Nanobody design against a ribosomal protein acetyltransferase

An arginine stands on one of the target's strands, offering a positive charge, hydrogen bonds and a long stem to lean on. It belongs to the [ribosomal protein bS18]-alanine N-acetyltransferase of Cyanophyceae, and our binder is a nanobody of 124 residues. Every structure and binding effect here is computed, and none is measured.

The target: MILRRLTVEDLAAVLALDHLALKGWWSPGQYQEELQKSHTLFVGGEQGATLVSMGAAWLILDETHIVLLAVHPQYRGKGWGRLTLNYLLQTAPPTMRHTTLEVRSQNAIALNLYQSLGFQILGRRPHYYQKPEDDALILWRHQEPTLGGD

The starting nanobody: DVQLVESGGGLVQPGGSLRLSCAYSGSIDGIIIMDWYRQAPGKERELVAGISRLIVSYADSTNYADSVKGRFTISRDSAKNTVYLQMNSLKPEDTAVYYCNALRLRAGRLNDYWGQGTQVTVSS

Structure prediction before any mutation:
Amino acid sequence: MILRRLTVEDLAAVLALDHLALKGWWSPGQYQEELQKSHTLFVGGEQGATLVSMGAAWLILDETHIVLLAVHPQYRGKGWGRLTLNYLLQTAPPTMRHTTLEVRSQNAIALNLYQSLGFQILGRRPHYYQKPEDDALILWRHQEPTLGGD
Amino acid sequence: DVQLVESGGGLVQPGGSLRLSCAYSGSIDGIIIMDWYRQAPGKERELVAGISRLIVSYADSTNYADSVKGRFTISRDSAKNTVYLQMNSLKPEDTAVYYCNALRLRAGRLNDYWGQGTQVTVSS
């Protein structure tokens, strides 16, 4: 299992995983742009030669805004989502003090994971999802920067 | 501030189609959810469709009211800072003012921003 930063050289693998896991969320051009942006943190997990997970965040001042988290369908339930998210949090620049993401309120497994990583519920969008009806929870995490030696 | 400008409304016959556009501008970093709402005369404003910026592989990033599911499609073009509502198979009960909404998160604060609305009228 290898977790690493992704670059534009990974575009073909990113597009393949997007098709399988996200049904073409961004266009190929949008992925290419995001993989090149200095304010986008883009990471992925590999097993063998296969990209099995990816995550992306936008870096806005001191805030990390997670905007993408995908796991290959055949690799779900094996901890790749947790590993990828944790790698995003660890790889974020030391000036980042906050992280945010959204989750379905009835997704207890994901919510428990996020809370174990220090996310707290900041807000709620009631009745956001239909069939079944569910809220969107907006999560917020505070992180002290890693101090160098003094 | 976020500014939202809706366009594309109008008069259409039953069974017709319209595409609404919502152009967003200003302090758009941190917009996490974009929604379309509608309000018919004498009724409360209701959610029609929404799209989240975050996508995870086991959850939908879009949602629709039951009354429009299969007929309406929300989409986003981030390069143009625009959200669309494609409305097909329009019915008289779809007559309403349609509002764009953006939910923005920055510095631990959530704020809603609203457009001024665009009228959709479905009648013979």

We number sequentially along each chain, without an antibody numbering scheme. That arginine is target R125, and it forms salt bridges with binder D35 and D112. The binder's CDR2 runs alongside target V67 and L69, backbone to backbone, while CDR3 covers target L122, I138 and W140. In each round, a script makes replacements in the best design so far, which we call the template.

Round 1. We begin with G108F in CDR3, where the glycine only grazes target E63, L122 and W140. The variant underperforms in silico by a wide margin. It has no reliable docked position, so we cannot read its contacts. Perhaps a rigid ring fits this spot poorly.

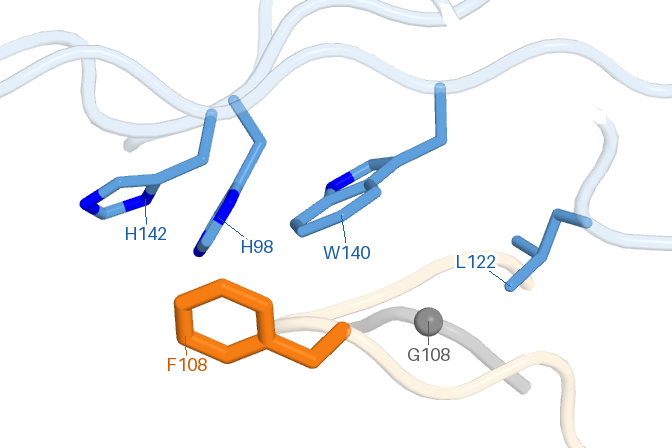
G108F near target H98, L122, W140 and H142, with the old side chain gray, the new one orange and target residues blue. Only one of the repeated predictions is pictured each time, with dashes for its possible hydrogen bonds; the description keeps to bonds found in a majority of the models.

Round 2. Next come N101G and L103H, both in CDR3. The asparagine hydrogen-bonds to target R125, and the leucine rests against it. Together they are predicted to impair binding, and the placement becomes uncertain. Disturbing two partners of that arginine is a plausible cause, though we cannot divide the blame.

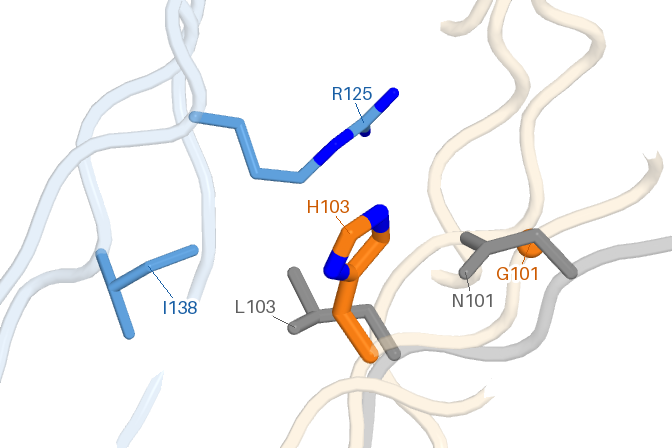
N101G and L103H beside target R125 and I138.

Round 3. Now take D29F in CDR1 with S57M in CDR2. The aspartate touches target I60. The serine sits against target A21 and A70 and hydrogen-bonds to the backbone of L69 and V71, while its own backbone bonds to R76. The pair is predicted to impair binding severely. No dependable complex emerges, and either replacement could be responsible.

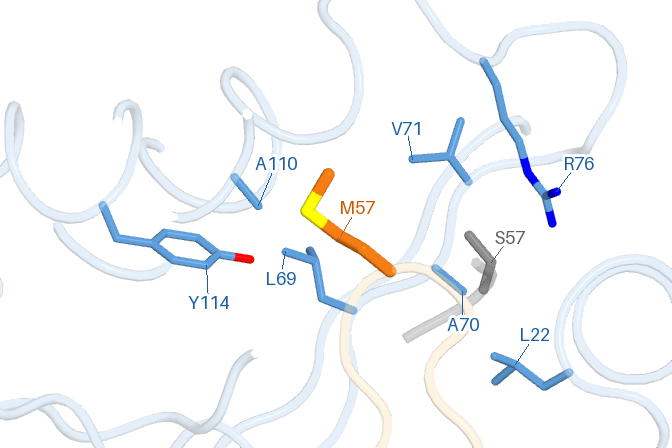
S57M among target L22, L69, A70, V71 and R76.

Round 4. Here S57I comes alone, at the serine that bonds to target L69, V71 and R76. It underperforms badly in silico, and the model cannot settle on a placement. Isoleucine has no hydroxyl and branches close to the backbone, and either feature may be unwelcome here.

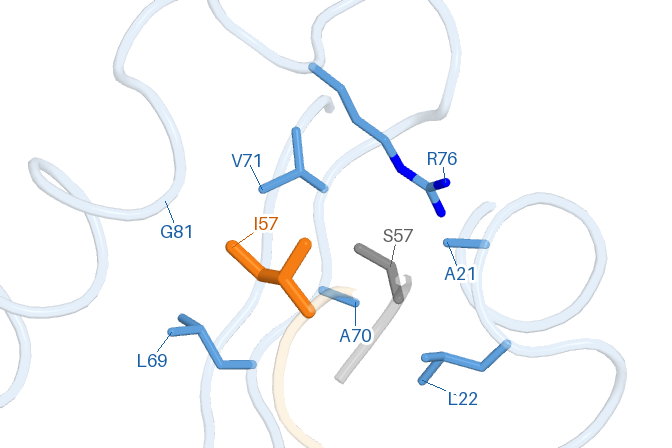
S57I with target A21, L69, A70, V71 and R76.

Round 5. We pair S57Y, at that same serine, with G108R, at the glycine skirting target E63, L122 and W140. This design outperforms the template in silico and takes its place. Y57 keeps the backbone bond to target L69 and lies against L69, A70, V71 and R76. R108 reaches target L122 and W140, although binder I33 loses touch with R125. Broader contact at both positions probably helps, but neither replacement can claim the gain alone.

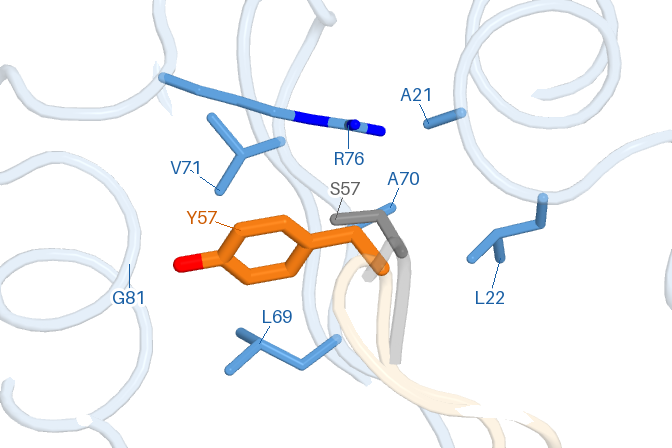
S57Y with target A21, L69, A70, V71 and R76.

Round 6. Consider M34L in CDR1 and I55F in CDR2. The methionine brushes target Y128. The isoleucine nestles against target L22, W25 and L68 and pairs its backbone with V67 and L69. The prediction is impaired binding. L34 makes no lasting contact, while F55 gives up L68 and keeps the rest. The ring may be too bulky, though M34L could also contribute.

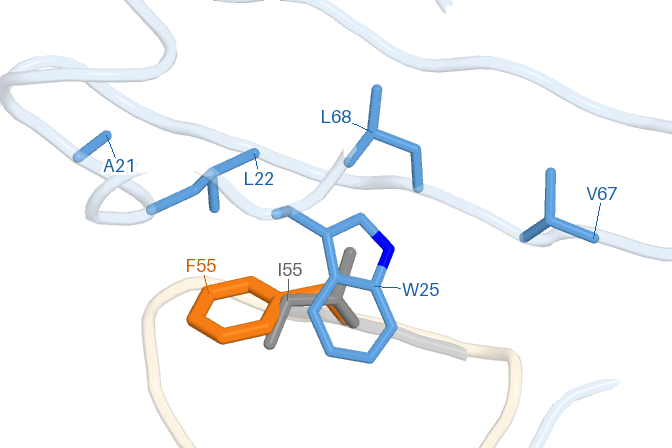
I55F near target L22, W25, V67 and L68.

Round 7. Two valines enter CDR2, through L54V and Y57V. The leucine touches target I66, V67, L101 and E102, and the tyrosine spans L69, A70, V71 and R76. In silico, the variant underperforms heavily. V54 reaches only V67 and E102, and V57 keeps just its backbone bond to L69. Binder V56 now touches L69, but that seems small compensation for the surface left uncovered.

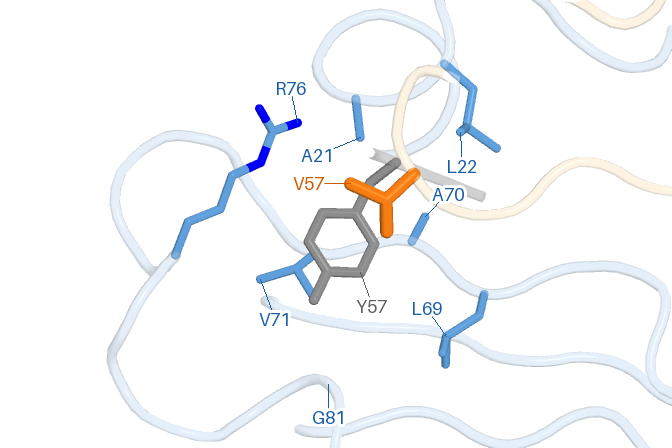
Y57V with target L69, A70, V71 and R76.

Round 8. We combine I51P in CDR2 with L110V in CDR3. The isoleucine's backbone hydrogen-bonds to target Y128, and the leucine touches target I138. Binding is predicted to be greatly impaired. P51 makes backbone bonds to R125 and Y128, and V110 touches G123 and I138, but the whole nanobody shifts. Binder D29, I32 and I33 lose their contacts with target I60, I138 and Y128, respectively. The new contacts, including some from binder I31 and Y37, may simply reflect a poorer seating.

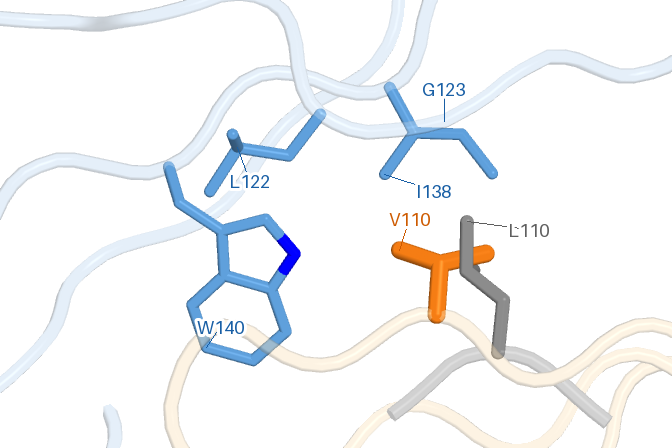
L110V beside target L122, G123, I138 and W140.

Round 9. Next are I33L in CDR1 and R106Y in CDR3. The isoleucine touches target Y128, and the arginine lies against target I60 and E63, forming a salt bridge with the latter. The pair is predicted to improve binding, and we carry both forward. L33 still touches Y128, while Y106 trades the salt bridge for a seat on I60 and L61. Binder L103 gains target I138, L105 gains H65, and the backbone of R108 bonds to E63. A ring on that nonpolar patch may settle CDR3, though the leucine could share the credit.

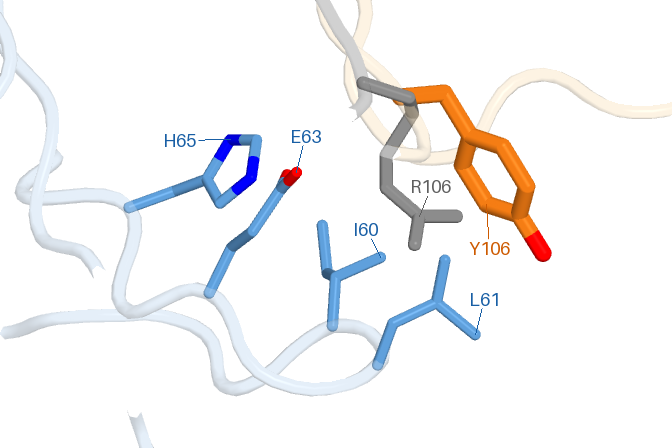
R106Y near target I60, L61, E63 and H65.

Round 10. Now D29N in CDR1 accompanies L110V in CDR3. The aspartate touches target I60, and the leucine sits against target L122 and I138. This design falls far short, underperforming in silico with no trustworthy placement. Valine may be too short for that hydrophobic surface, or the lost charge may matter. We have seen neither replacement alone.

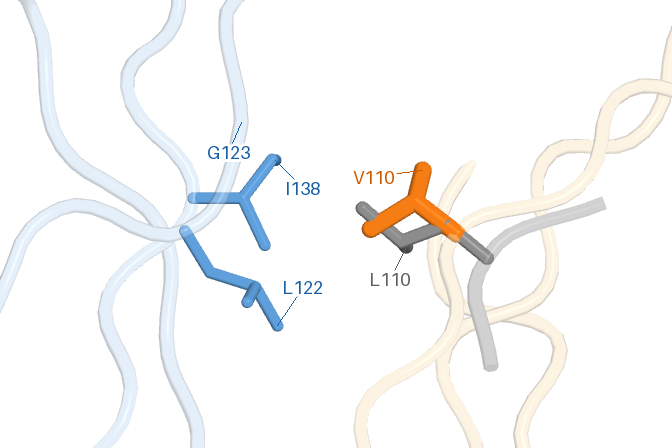
L110V near target L122, G123 and I138.

Round 11. The single replacement I55A trims the CDR2 side chain that touches target L22, W25 and L68. It outperforms in silico and becomes the template. Alanine retains L22, W25 and the backbone bonds to V67 and L69. Like phenylalanine, it gives up L68, so that loss cannot explain their different results. A small side chain may let the two backbones pair with less crowding.

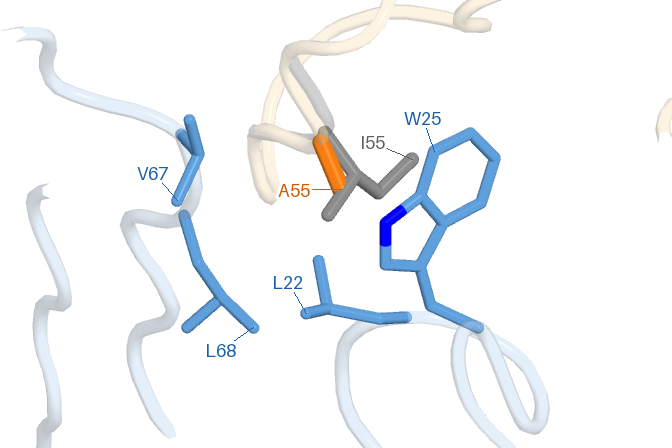
A view of I55A with target L22, W25, V67 and L68.

Round 12. With Y57L, we replace the ring lying against target L69, A70, V71 and R76. This is predicted to impair binding sharply. Leucine keeps the backbone bond but otherwise touches only V71. Binder V56 gains L69, while binder S52 loses its hydrogen bond to target E102 and binder Y58 leaves target Y114. Position 57 apparently helps to hold the rest of CDR2 in place.

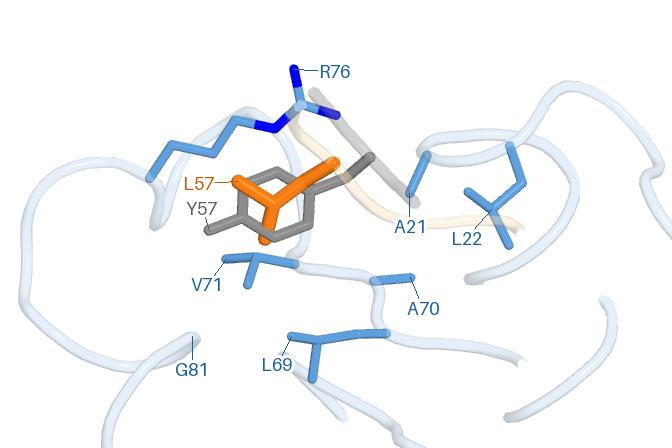
Y57L among target L69, A70, V71 and R76.

Round 13. Here L33I and Y57S restore two starting residues. The leucine touches target Y128, and the tyrosine covers L69 through V71 along with R76. The variant underperforms in silico. I33 still touches Y128, and serine recovers A21 and its hydrogen bond to V71, but binder Y58 no longer lies against target Y114. Serine seems to support the loop less well than tyrosine, although L33I clouds the comparison.

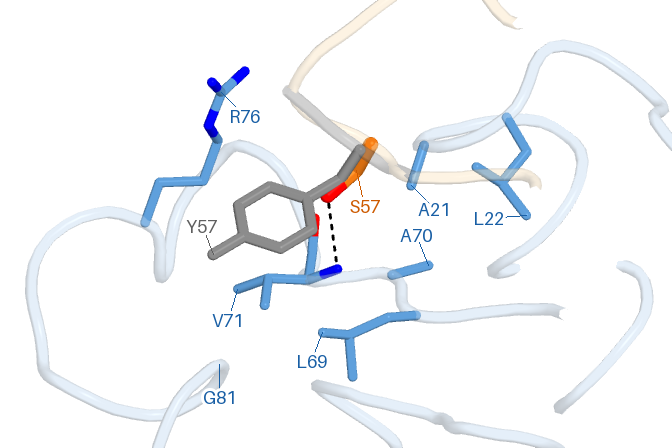
Y57S with target A21, L69, A70, V71 and R76.

Round 14. We turn to L105N in CDR3, where the leucine fits against target H65, T100, L122 and W140. The model predicts much impaired binding. Asparagine hydrogen-bonds to T100 and W140 and still touches W140, but it leaves H65 and L122. Farther off, binder Y58 slips from target Y114, and binder N63 shifts its packing from target Y128 to Q130. The new hydrogen bonds probably cannot repay the loss of hydrophobic contact.

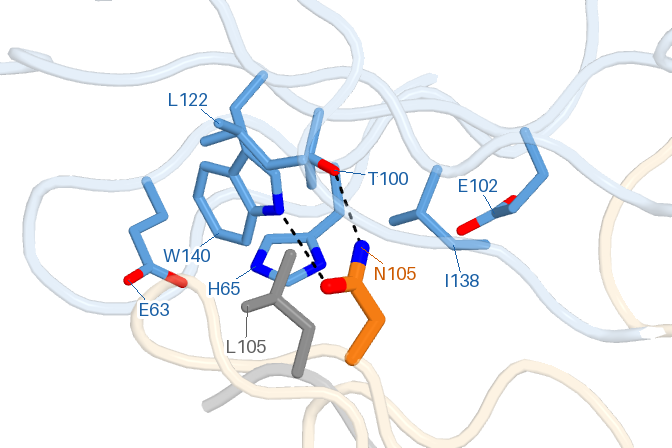
L105N among target H65, T100, L122 and W140.

Round 15. The replacement Y57F removes just the hydroxyl from the ring beside target L69, A70, V71 and R76. It underperforms greatly in silico. Phenylalanine keeps all the local contacts, although binder Y58 stops leaning on target Y114 and binder D66 loses its backbone bond to target Q130. The hydroxyl appears to matter, but the contacts do not show why.

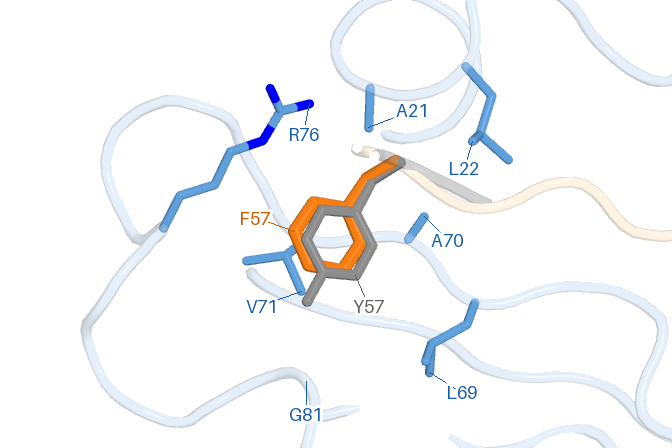
Y57F beside target L69, A70, V71 and R76.

Round 16. We take I51P with its CDR2 neighbor S52T. The isoleucine scarcely meets target Y128, and the serine hydrogen-bonds to target E102. These replacements are predicted to impair binding markedly, and the docking is unresolved. Proline restricts the backbone and threonine adds a branch, so either might distort the loop.

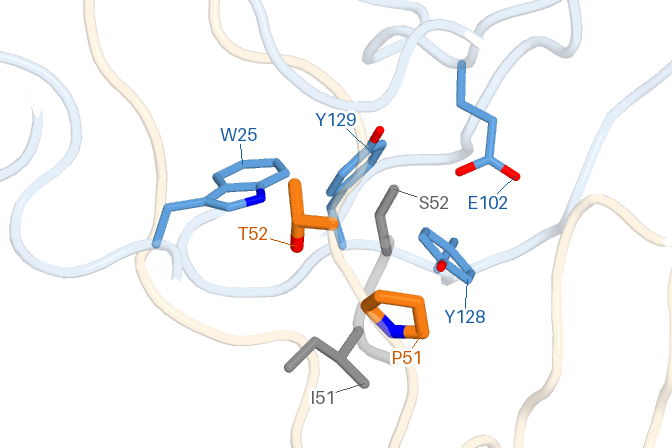
I51P and S52T near target W25, E102, Y128 and Y129.

The best design overall is the template from round 11, carrying I33L, I55A, Y57 in place of serine, R106Y and G108R. It far outperforms the starting nanobody in silico, with a confidently modelled interface.

Its sequence: DVQLVESGGGLVQPGGSLRLSCAYSGSIDGIILMDWYRQAPGKERELVAGISRLAVYYADSTNYADSVKGRFTISRDSAKNTVYLQMNSLKPEDTAVYYCNALRLYARRLNDYWGQGTQVTVSS

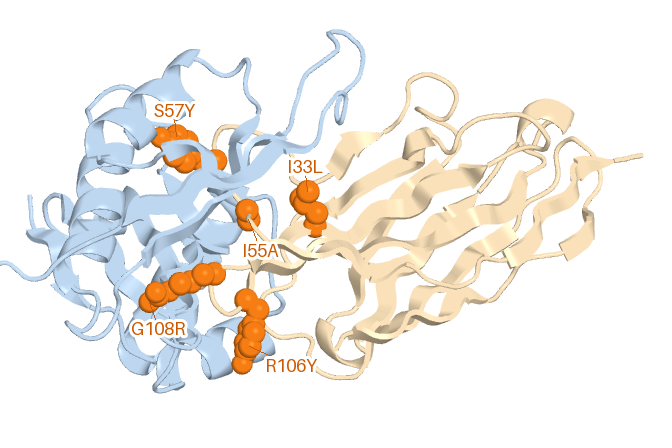
The whole final complex, with the target pale blue, the binder pale orange and side chains that differ from the start as orange spheres.

So what does this target want? The predictions favor a CDR2 that pairs its backbone with target V67 and L69, with a small alanine at binder position 55 and tyrosine at 57. Around them, binder S52 and R53 engage target E102, L54 covers I66 and V67, and Y58 meets Y114. In CDR3, they favor leucine at 105 against target L122 and W140. Binder Y106 on target I60 and L61, and R108 between target D62, H98 and W140, also belong to the favored design, though each arrives with another replacement. Target R125 stays surrounded by acidic D35 and D112, polar N101 and nonpolar L103 from the binder.

The predictions argue most directly against isoleucine, leucine or phenylalanine at binder position 57, asparagine at 105 and phenylalanine at 108. Proline at 51, valine at 54 or 110, a ring at 55 and replacements at 29, 101 or 103 also look unfavorable, but we see those only in pairs.